Mutating a minibinder against a Sutterellaceae transcriptional regulator

A lone tryptophan sits among leucines, an isoleucine and several basic residues at the site considered here. The target is a transcriptional regulator from Sutterellaceae, possibly just one domain of it, and the binder is a helical protein of 73 residues.

Target sequence: MNETAKSFFRSLTAEEKDAVAAKCGINRRYLNNLIYGDKRHPGVKLAAKIERATSCRITREQLRPDVDWKLLSGIL

Starting binder: SNKKISKKQIKKYLKLVPLLFEGPISEGQVSKKDVKKLLKQIKKAKTKNDVKKIFKSFVKKHKHLKKLVRLVQ

The predicted pose of the binder on its target:
Amino acid sequence: MNETAKSFFRSLTAEEKDAVAAKCGINRRYLNNLIYGDKRHPGVKLAAKIERATSCRITREQLRPDVDWKLLSGIL
Amino acid sequence: SNKKISKKQIKKYLKLVPLLFEGPISEGQVSKKDVKKLLKQIKKAKTKNDVKKIFKSFVKKHKHLKKLVRLVQ
């Protein structure tokens, strides 16, 4: 995971982290694992939800660097 | 755009599109069968505009996908 994204998430209060998880429809533990872990990756939909919930401070590109987001958005 | 699409670009779409639908399939919003049909249509596309039209038709048929499209745009 991108170090800038981890640093931003680490800077949030517990309440702010809970709010991000709630906006994404996931529990806090799972969100922590997606951000700090190296074994779990969000799907395309969830990556986009996390980006929106954090006002682009954690981007879908940081969460899924393997996805060609420009190509994907260009066909939608 | 009516630019002809290369086989390399088609291969990129065939790899990318299943990733988009992982969640929707899991949530029961579309079937694996329907996504396989979509992939077959994309494989036959001759232009980038053909791919867009194919996607637009698919989203129209699957009402729950409009939210996904807006989210990813």
């Amino acid at each position: 995971m991108n170090e800038t994204a981890k640093s931003f998430f680490r800077s949030l209060t517990a309440e702010e982290k809970d709010a991000v998880a709630a906006k994404c429809g996931i529990n806090r533990r799972y969100l922590n694992n997606l951000i700090y872990g190296d074994k779990r990756h969000p799907g395309v939909k969830l990556a986009a939800k996390i980006e929106r919930a954090t006002s682009c401070r954690i981007t879908r590109e940081q969460l899924r660097p393997d996805v060609d987001w420009k190509l994907l958005s260009g066909i939608l | 755009s009516n630019k002809k699409i290369s086989k390399k670009q088609i291969k990129k779409y065939l790899k990318l599109v299943p990733l988009l639908f992982e969640g929707p399939i899991s949530e029961g919003q579309v079937s694996k069968k329907d996504v396989k049909k979509l992939l077959k249509q994309i494989k036959k596309a001759k232009t980038k505009n053909d791919v867009k039209k194919i996607f637009k038709s698919f989203v129209k048929k699957h009402k729950h996908l409009k939210k996904l499209v807006r989210l990813v745009q």

Every structure and verdict on binding below comes from computation, with no experiment behind it. Each mutant is compared with the parent sequence, the best design up to that point. Residues belong to the binder unless marked as the target's.

Q: Leu68, in helix 4, packs against target Lys45. Is p.Leu68Asp a predicted upgrade for binding?

A: No, it's a downgrade. Asp68 keeps the contact and adds a salt bridge, but Leu71 loses target Ala48. The charge pair probably fails to repay the loss of nonpolar surface.

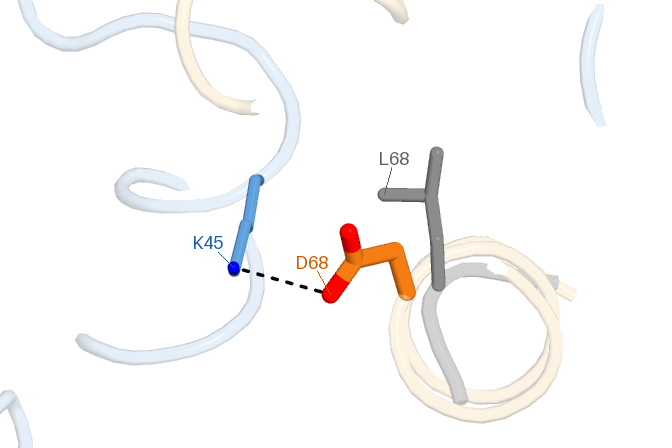
p.Leu68Asp beside target Lys45, with the old side chain gray, the new one orange and the target blue. Each close-up shows one of several predicted models, with close polar atoms joined by dashes; the discussion ignores those that don't recur across predictions.

Q: Leu20 in helix 1 rests on target Leu72, loop residue Gln29 grazes target Lys45, and Leu71 in helix 4 covers target Lys45, Ala48, Lys49 and Arg52. The terminal Gln73 packs on target Leu76 and hydrogen-bonds to its backbone. Any predicted binding penalty from p.Leu20Pro, p.Gln29Asp, p.Leu71Val and p.Gln73Phe?

A: Yes, a large one, and no reliable complex emerges. Proline may disrupt helix 1, and valine has less reach than leucine, but neither is tested alone.

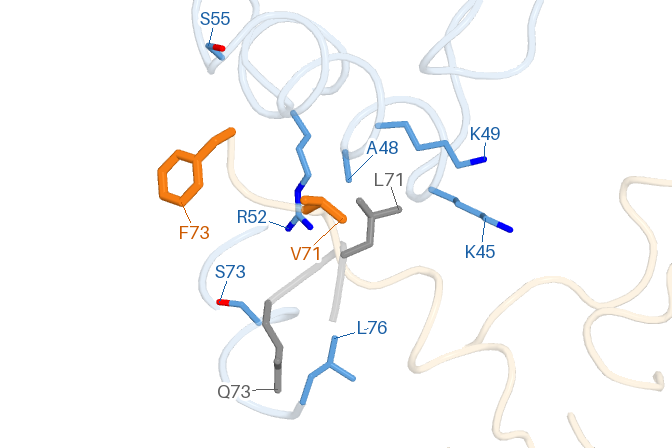
p.Leu71Val and p.Gln73Phe, overlaid on the parent's pose near target Lys45, Ala48, Lys49, Arg52 and Leu76.

Q: In helix 1, Leu16 contacts target Leu71 and Leu72, while Leu19 brushes target Val44, Arg64 and Val67. Lys52 in helix 3 lies against target Ile75, and Gln73 holds target Leu76. Do p.Leu16Met, p.Leu19Ile, p.Lys52Glu and p.Gln73Asp compromise modelled recognition?

A: Yes, recognition is compromised. Met16 extends to target Val67 and Asp68, and Ile19 stays marginal, but both new acids let go of their partners. Those losses plausibly outweigh the gain.

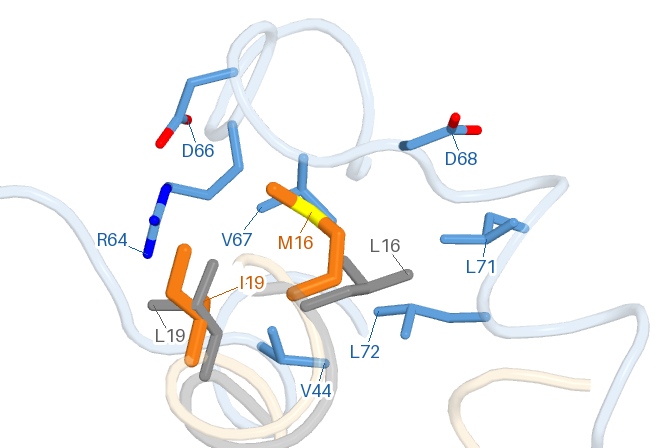
p.Leu16Met and p.Leu19Ile near target Val44, Arg64, Val67, Asp68, Leu71 and Leu72.

Q: Gly23, in helix 1, has no lasting target contact. Is p.Gly23Asp an expected upgrade?

A: Yes, it's an upgrade, and this mutant becomes the parent sequence. Asp23 packs against target Lys45 and hydrogen-bonds to the backbone of target Leu46. It likely caps the start of that target helix, where exposed backbone amides favor a negative charge.

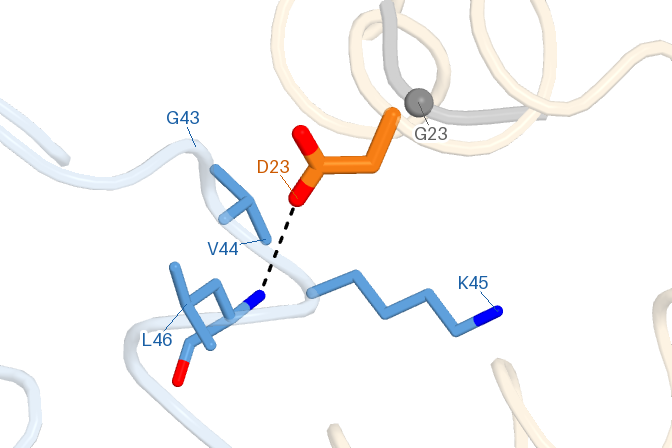
p.Gly23Asp beside target Gly43, Val44, Lys45 and Leu46.

Q: Tyr13 in helix 1 touches target Leu71 and Ile75. In helix 3, Val51 and Phe55 also meet target Ile75, with Phe55 reaching target Leu76. Lys63 in helix 4 has no steady partner. Any computed binding penalty from p.Tyr13His, p.Val51Ile, p.Phe55Met and p.Lys63Ser?

A: None; it's a bonus, and all four mutations join the parent sequence. The contacts barely change, apart from Met55 missing target Leu76, so they don't explain the gain. The fit around target Ile75 may improve, but no single mutation can be credited.

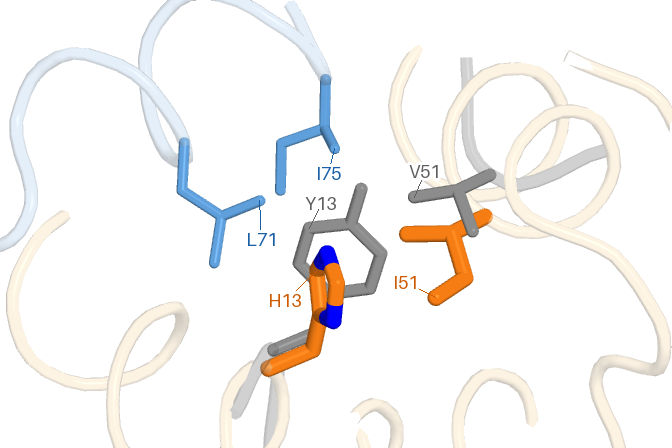
p.Tyr13His and p.Val51Ile beside target Leu71 and Ile75.

Q: His13 and Leu16 share target Leu71, the binder's Leu71 spans target Ala48, Lys49 and Arg52, and Gln73 bonds to target Leu76. Do p.His13Phe, p.Leu16Ala, p.Leu71Lys and p.Gln73Asn compromise predicted recognition?

A: Yes, recognition suffers. Phe13 preserves its contacts, but Ala16 keeps only target Leu72, Lys71 keeps only target Lys49, and Asn73 loses the hydrogen bond. Asp23 and Glu27 also release target Lys45. Shorter side chains and a positive charge facing a basic patch may both contribute.

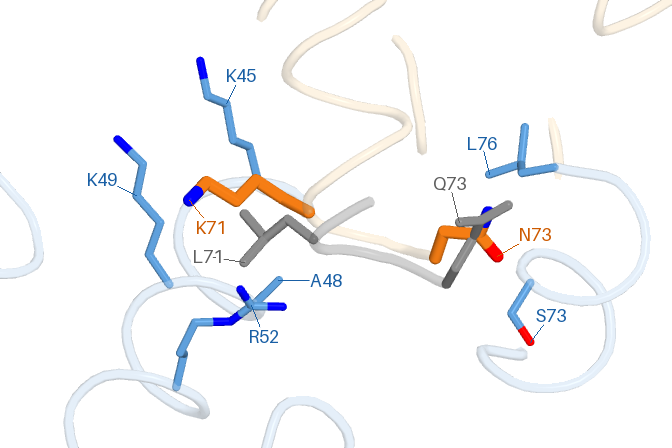
p.Leu71Lys and p.Gln73Asn near target Lys45, Ala48, Lys49, Arg52 and Leu76.

Q: Leu68 still lies against target Lys45, now in company with Asp23. Is p.Leu68Asp a modelled upgrade in this parent sequence?

A: No, it's a steep downgrade. Asp68 again pairs with target Lys45, but Glu27 loses its own salt bridge there and Leu71 leaves target Ala48. The acids may be competing for one lysine.

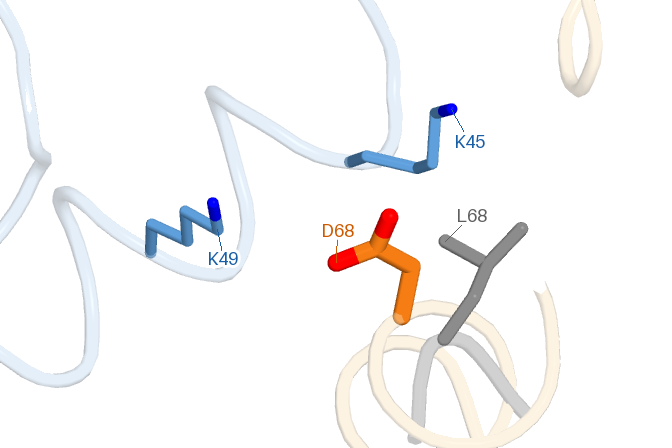
p.Leu68Asp beside target Lys45 and Lys49.

Q: Asp23 and Glu27 in helix 1 engage target Lys45, and Ile51 meets target Ile75. Val72 in helix 4 nestles against target Trp69, Leu72 and Leu76, with a backbone hydrogen bond to target Arg60. Any expected binding penalty from p.Asp23Pro, p.Glu27Asp, p.Ile51Val and p.Val72Arg?

A: Yes, a heavy one, and the binder shifts position. Pro23, Asp27 and Val51 make no steady contact. Arg72 finds salt bridges to target Glu51 and Glu61 but sits near the like-charged target Arg60. Abandoning the hydrophobic pocket is probably part of the cost.

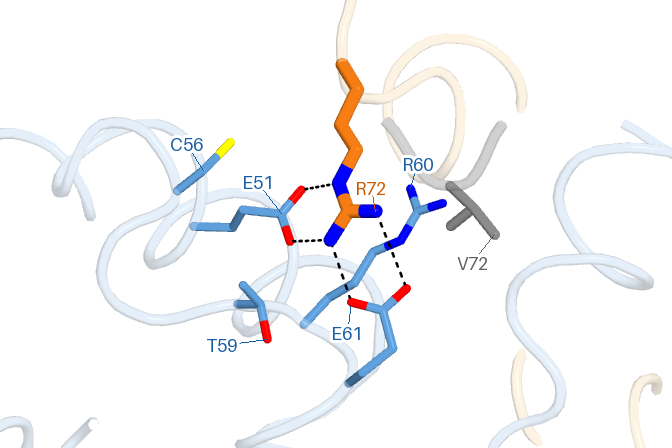
p.Val72Arg near target Glu51, Cys56, Arg60 and Glu61, with the old binder overlaid on the new pose.

Q: Leu19 skims the target, Glu27 pairs with target Lys45, and Lys52 and Met55 press on target Ile75. Do p.Leu19Lys, p.Glu27Lys, p.Lys52Gln and p.Met55Asn compromise computed recognition?

A: Yes, severely, leaving no trustworthy pose. Reversing the charge at 27 could repel target Lys45, and a polar residue at 55 seems ill suited to target Ile75.

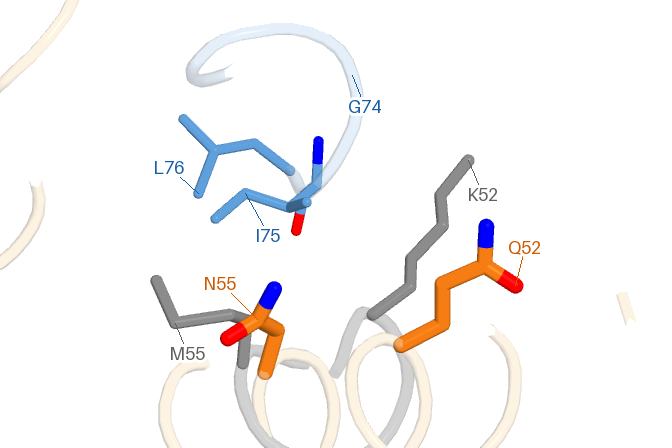
p.Met55Asn and p.Lys52Gln, overlaid on the parent's pose near target Gly74, Ile75 and Leu76.

Q: Ser63, in helix 4, makes no regular target contact. Is p.Ser63Pro a predicted upgrade?

A: No, it's a sideways move, and Ser63 stays. Pro63 is also clear of the target, which may be why it is tolerated.

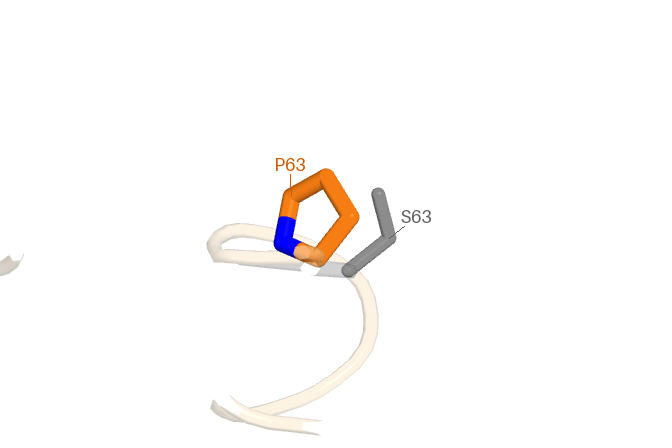
p.Ser63Pro, with no target residue close enough to draw.

Q: Asp23 meets target Lys45 and Leu46, and Gln29 grazes that lysine. Lys61 in helix 3 and His64 in helix 4 lack steady partners. Any modelled binding penalty from p.Asp23Glu, p.Gln29Glu, p.Lys61Glu and p.His64Asn?

A: Yes, a penalty. Glu23 retains the aspartate's contacts, and the other new residues contribute little or no contact. Glu27 loses its salt bridge, His13 leaves target Ile75 and Leu20 leaves target Leu72, while Leu16 and Leu19 gain packing. Helix 1 seems to settle differently, though which mutation causes this is unclear.

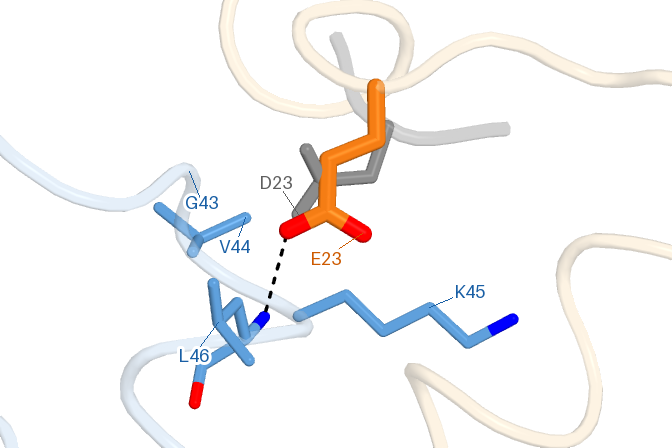
p.Asp23Glu beside target Gly43, Val44, Lys45 and Leu46.

Q: Ile5 lies in a loop and has no stable target contact. Does p.Ile5Leu compromise predicted recognition?

A: No, recognition is essentially unaffected, and the parent sequence stands. Leu5 remains off the interface. Lys48 picks up target Gly74 while Met55 drops target Ile75, with little apparent net effect.

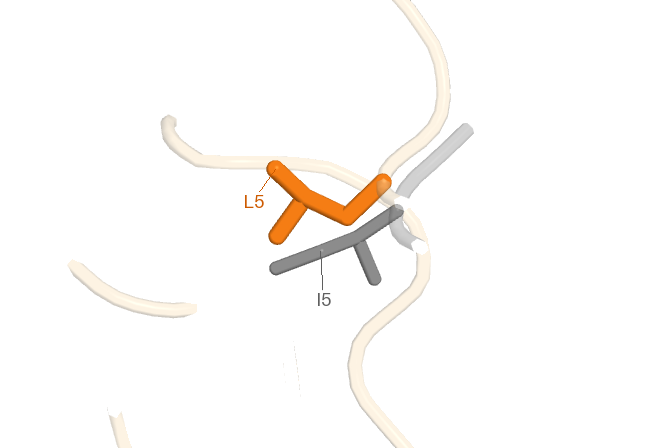
p.Ile5Leu, with no target residue in drawing range.

Q: Gln73 packs on target Leu76 and hydrogen-bonds to its backbone. Is p.Gln73Arg an expected upgrade?

A: No, it's a sideways move, so Gln73 remains. Arg73 gives up the packing but keeps the hydrogen bond, suggesting that a long donor side chain suffices here.

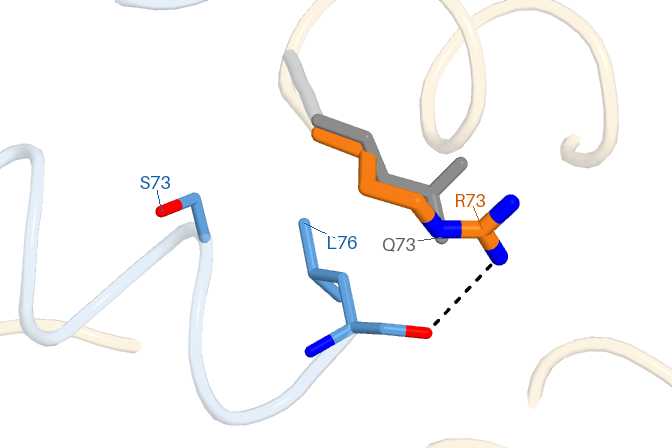
p.Gln73Arg beside target Ser73 and Leu76.

Q: His13 and Met55 flank target Ile75, Asp23 bonds to target Leu46, and Gln73 bonds to target Leu76. Any computed binding penalty from p.His13Tyr, p.Asp23Gly, p.Met55Phe and p.Gln73Asn?

A: Yes, a large one. Both aromatics still touch target Ile75, but Ile51 and Lys52 no longer do. Gly23 and Asn73 lack the hydrogen bonds, and Glu27's salt bridge disappears. Since Asp23 alone helped earlier, its removal probably explains some of the drop.

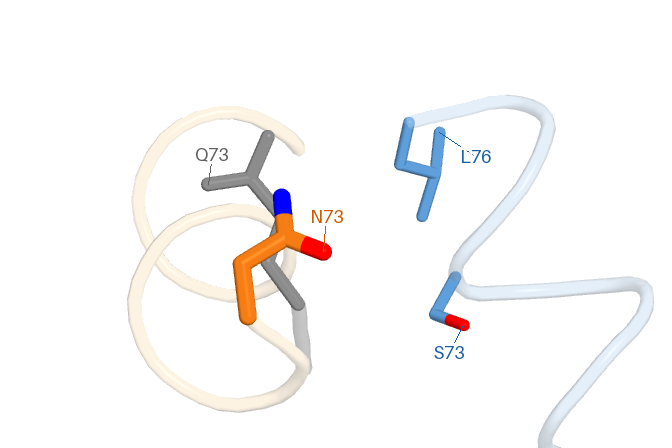
p.Gln73Asn beside target Ser73 and Leu76.

Q: Met55 rests on target Ile75. Does p.Met55Tyr compromise modelled recognition?

A: Yes, badly. Tyr55 still reaches target Ile75, but Ile51 loses it, and Asp23 detaches from target Lys45 and Leu46. Phenylalanine packed here in the starting binder, so the added hydroxyl, or a rigid ring beside Ile51, may upset the fit.

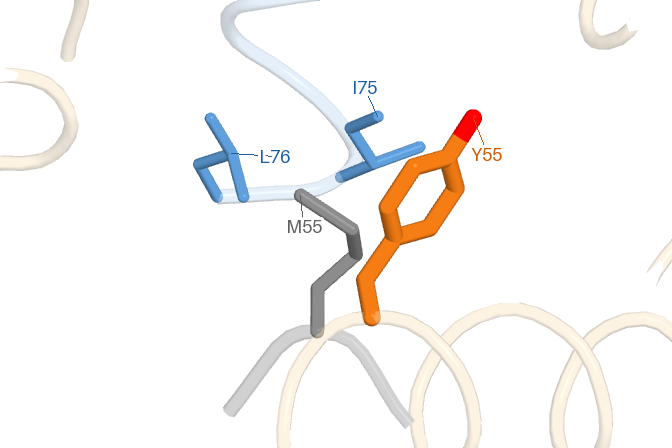
p.Met55Tyr beside target Ile75 and Leu76.

Q: Leu20 touches target Leu72 and Leu76, Glu22 in helix 1 forms a salt bridge with target Arg64, Asp23 bonds to target Leu46, and Val72 sits against target Trp69. Are p.Leu20Trp, p.Glu22Tyr, p.Asp23Trp and p.Val72Tyr together a predicted upgrade?

A: No, they're a major downgrade, with no dependable binding arrangement. The bulky rings probably crowd the interface, and they replace two acids that had polar partners.

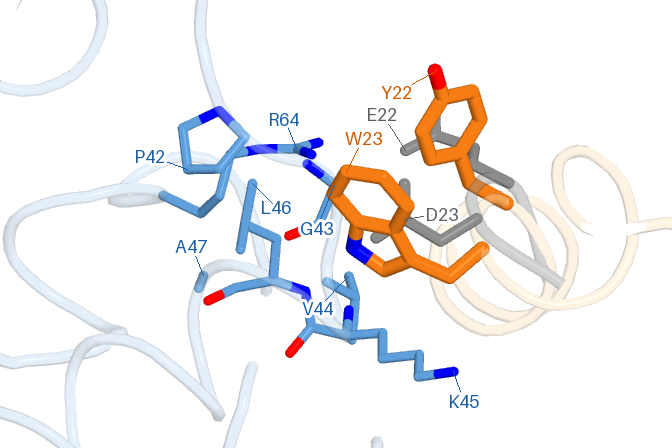
p.Asp23Trp and p.Glu22Tyr, overlaid on the parent's pose near target Val44, Lys45, Leu46 and Arg64.

Q: Val17, in helix 1, only just reaches target Ile75. Any expected binding penalty from p.Val17Met?

A: Yes, a penalty. Met17 merely brushes target Leu72 and Ile75, while Glu22 loses target Arg64 and Leu71 loses target Ala48. The longer side chain may nudge the binder out of place.

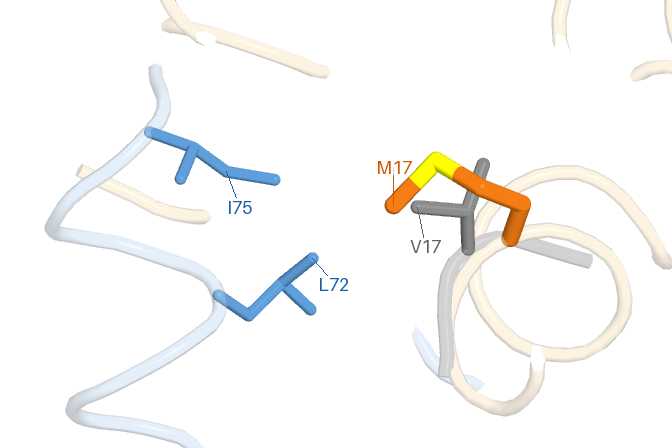
p.Val17Met beside target Leu72 and Ile75.

The best design overall carries p.Tyr13His, p.Gly23Asp, p.Val51Ile, p.Phe55Met and p.Lys63Ser. Its interface is modelled with confidence, and it is predicted to bind far better than the starting binder.

Final binder: SNKKISKKQIKKHLKLVPLLFEDPISEGQVSKKDVKKLLKQIKKAKTKNDIKKIMKSFVKKHSHLKKLVRLVQ

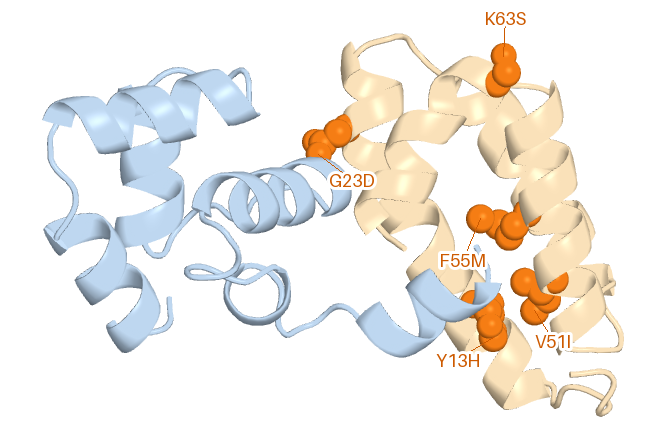
The final complex, with the target pale blue, the binder pale orange and side chains that differ from the start as orange spheres.

The predictions favor close, moderately sized packing around the target's hydrophobic tail. His13, Leu16 and Leu20 cover target Leu71 and Leu72, while His13, Ile51, Lys52 and Met55 surround target Ile75. Val69 meets target Leu76, and Val72 fits against target Trp69, Leu72 and Leu76. Position 73 appears to need a long hydrogen-bond donor, glutamine or arginine.

Along the target's basic face, the predictions favor a mixture of acids and leucines: Asp23 at the backbone of target Leu46, Glu27 at target Lys45, Glu22 at target Arg64, Leu68 against target Lys45, and Leu71 across target Ala48, Lys49 and Arg52. They disfavor aspartate at 68, tyrosine at 55 and methionine at 17, each tested alone. Less certainly, because the mutations come in groups, they disfavor lysine at 27 or 71, short polar residues at 73, and bulky side chains at 20 or 72.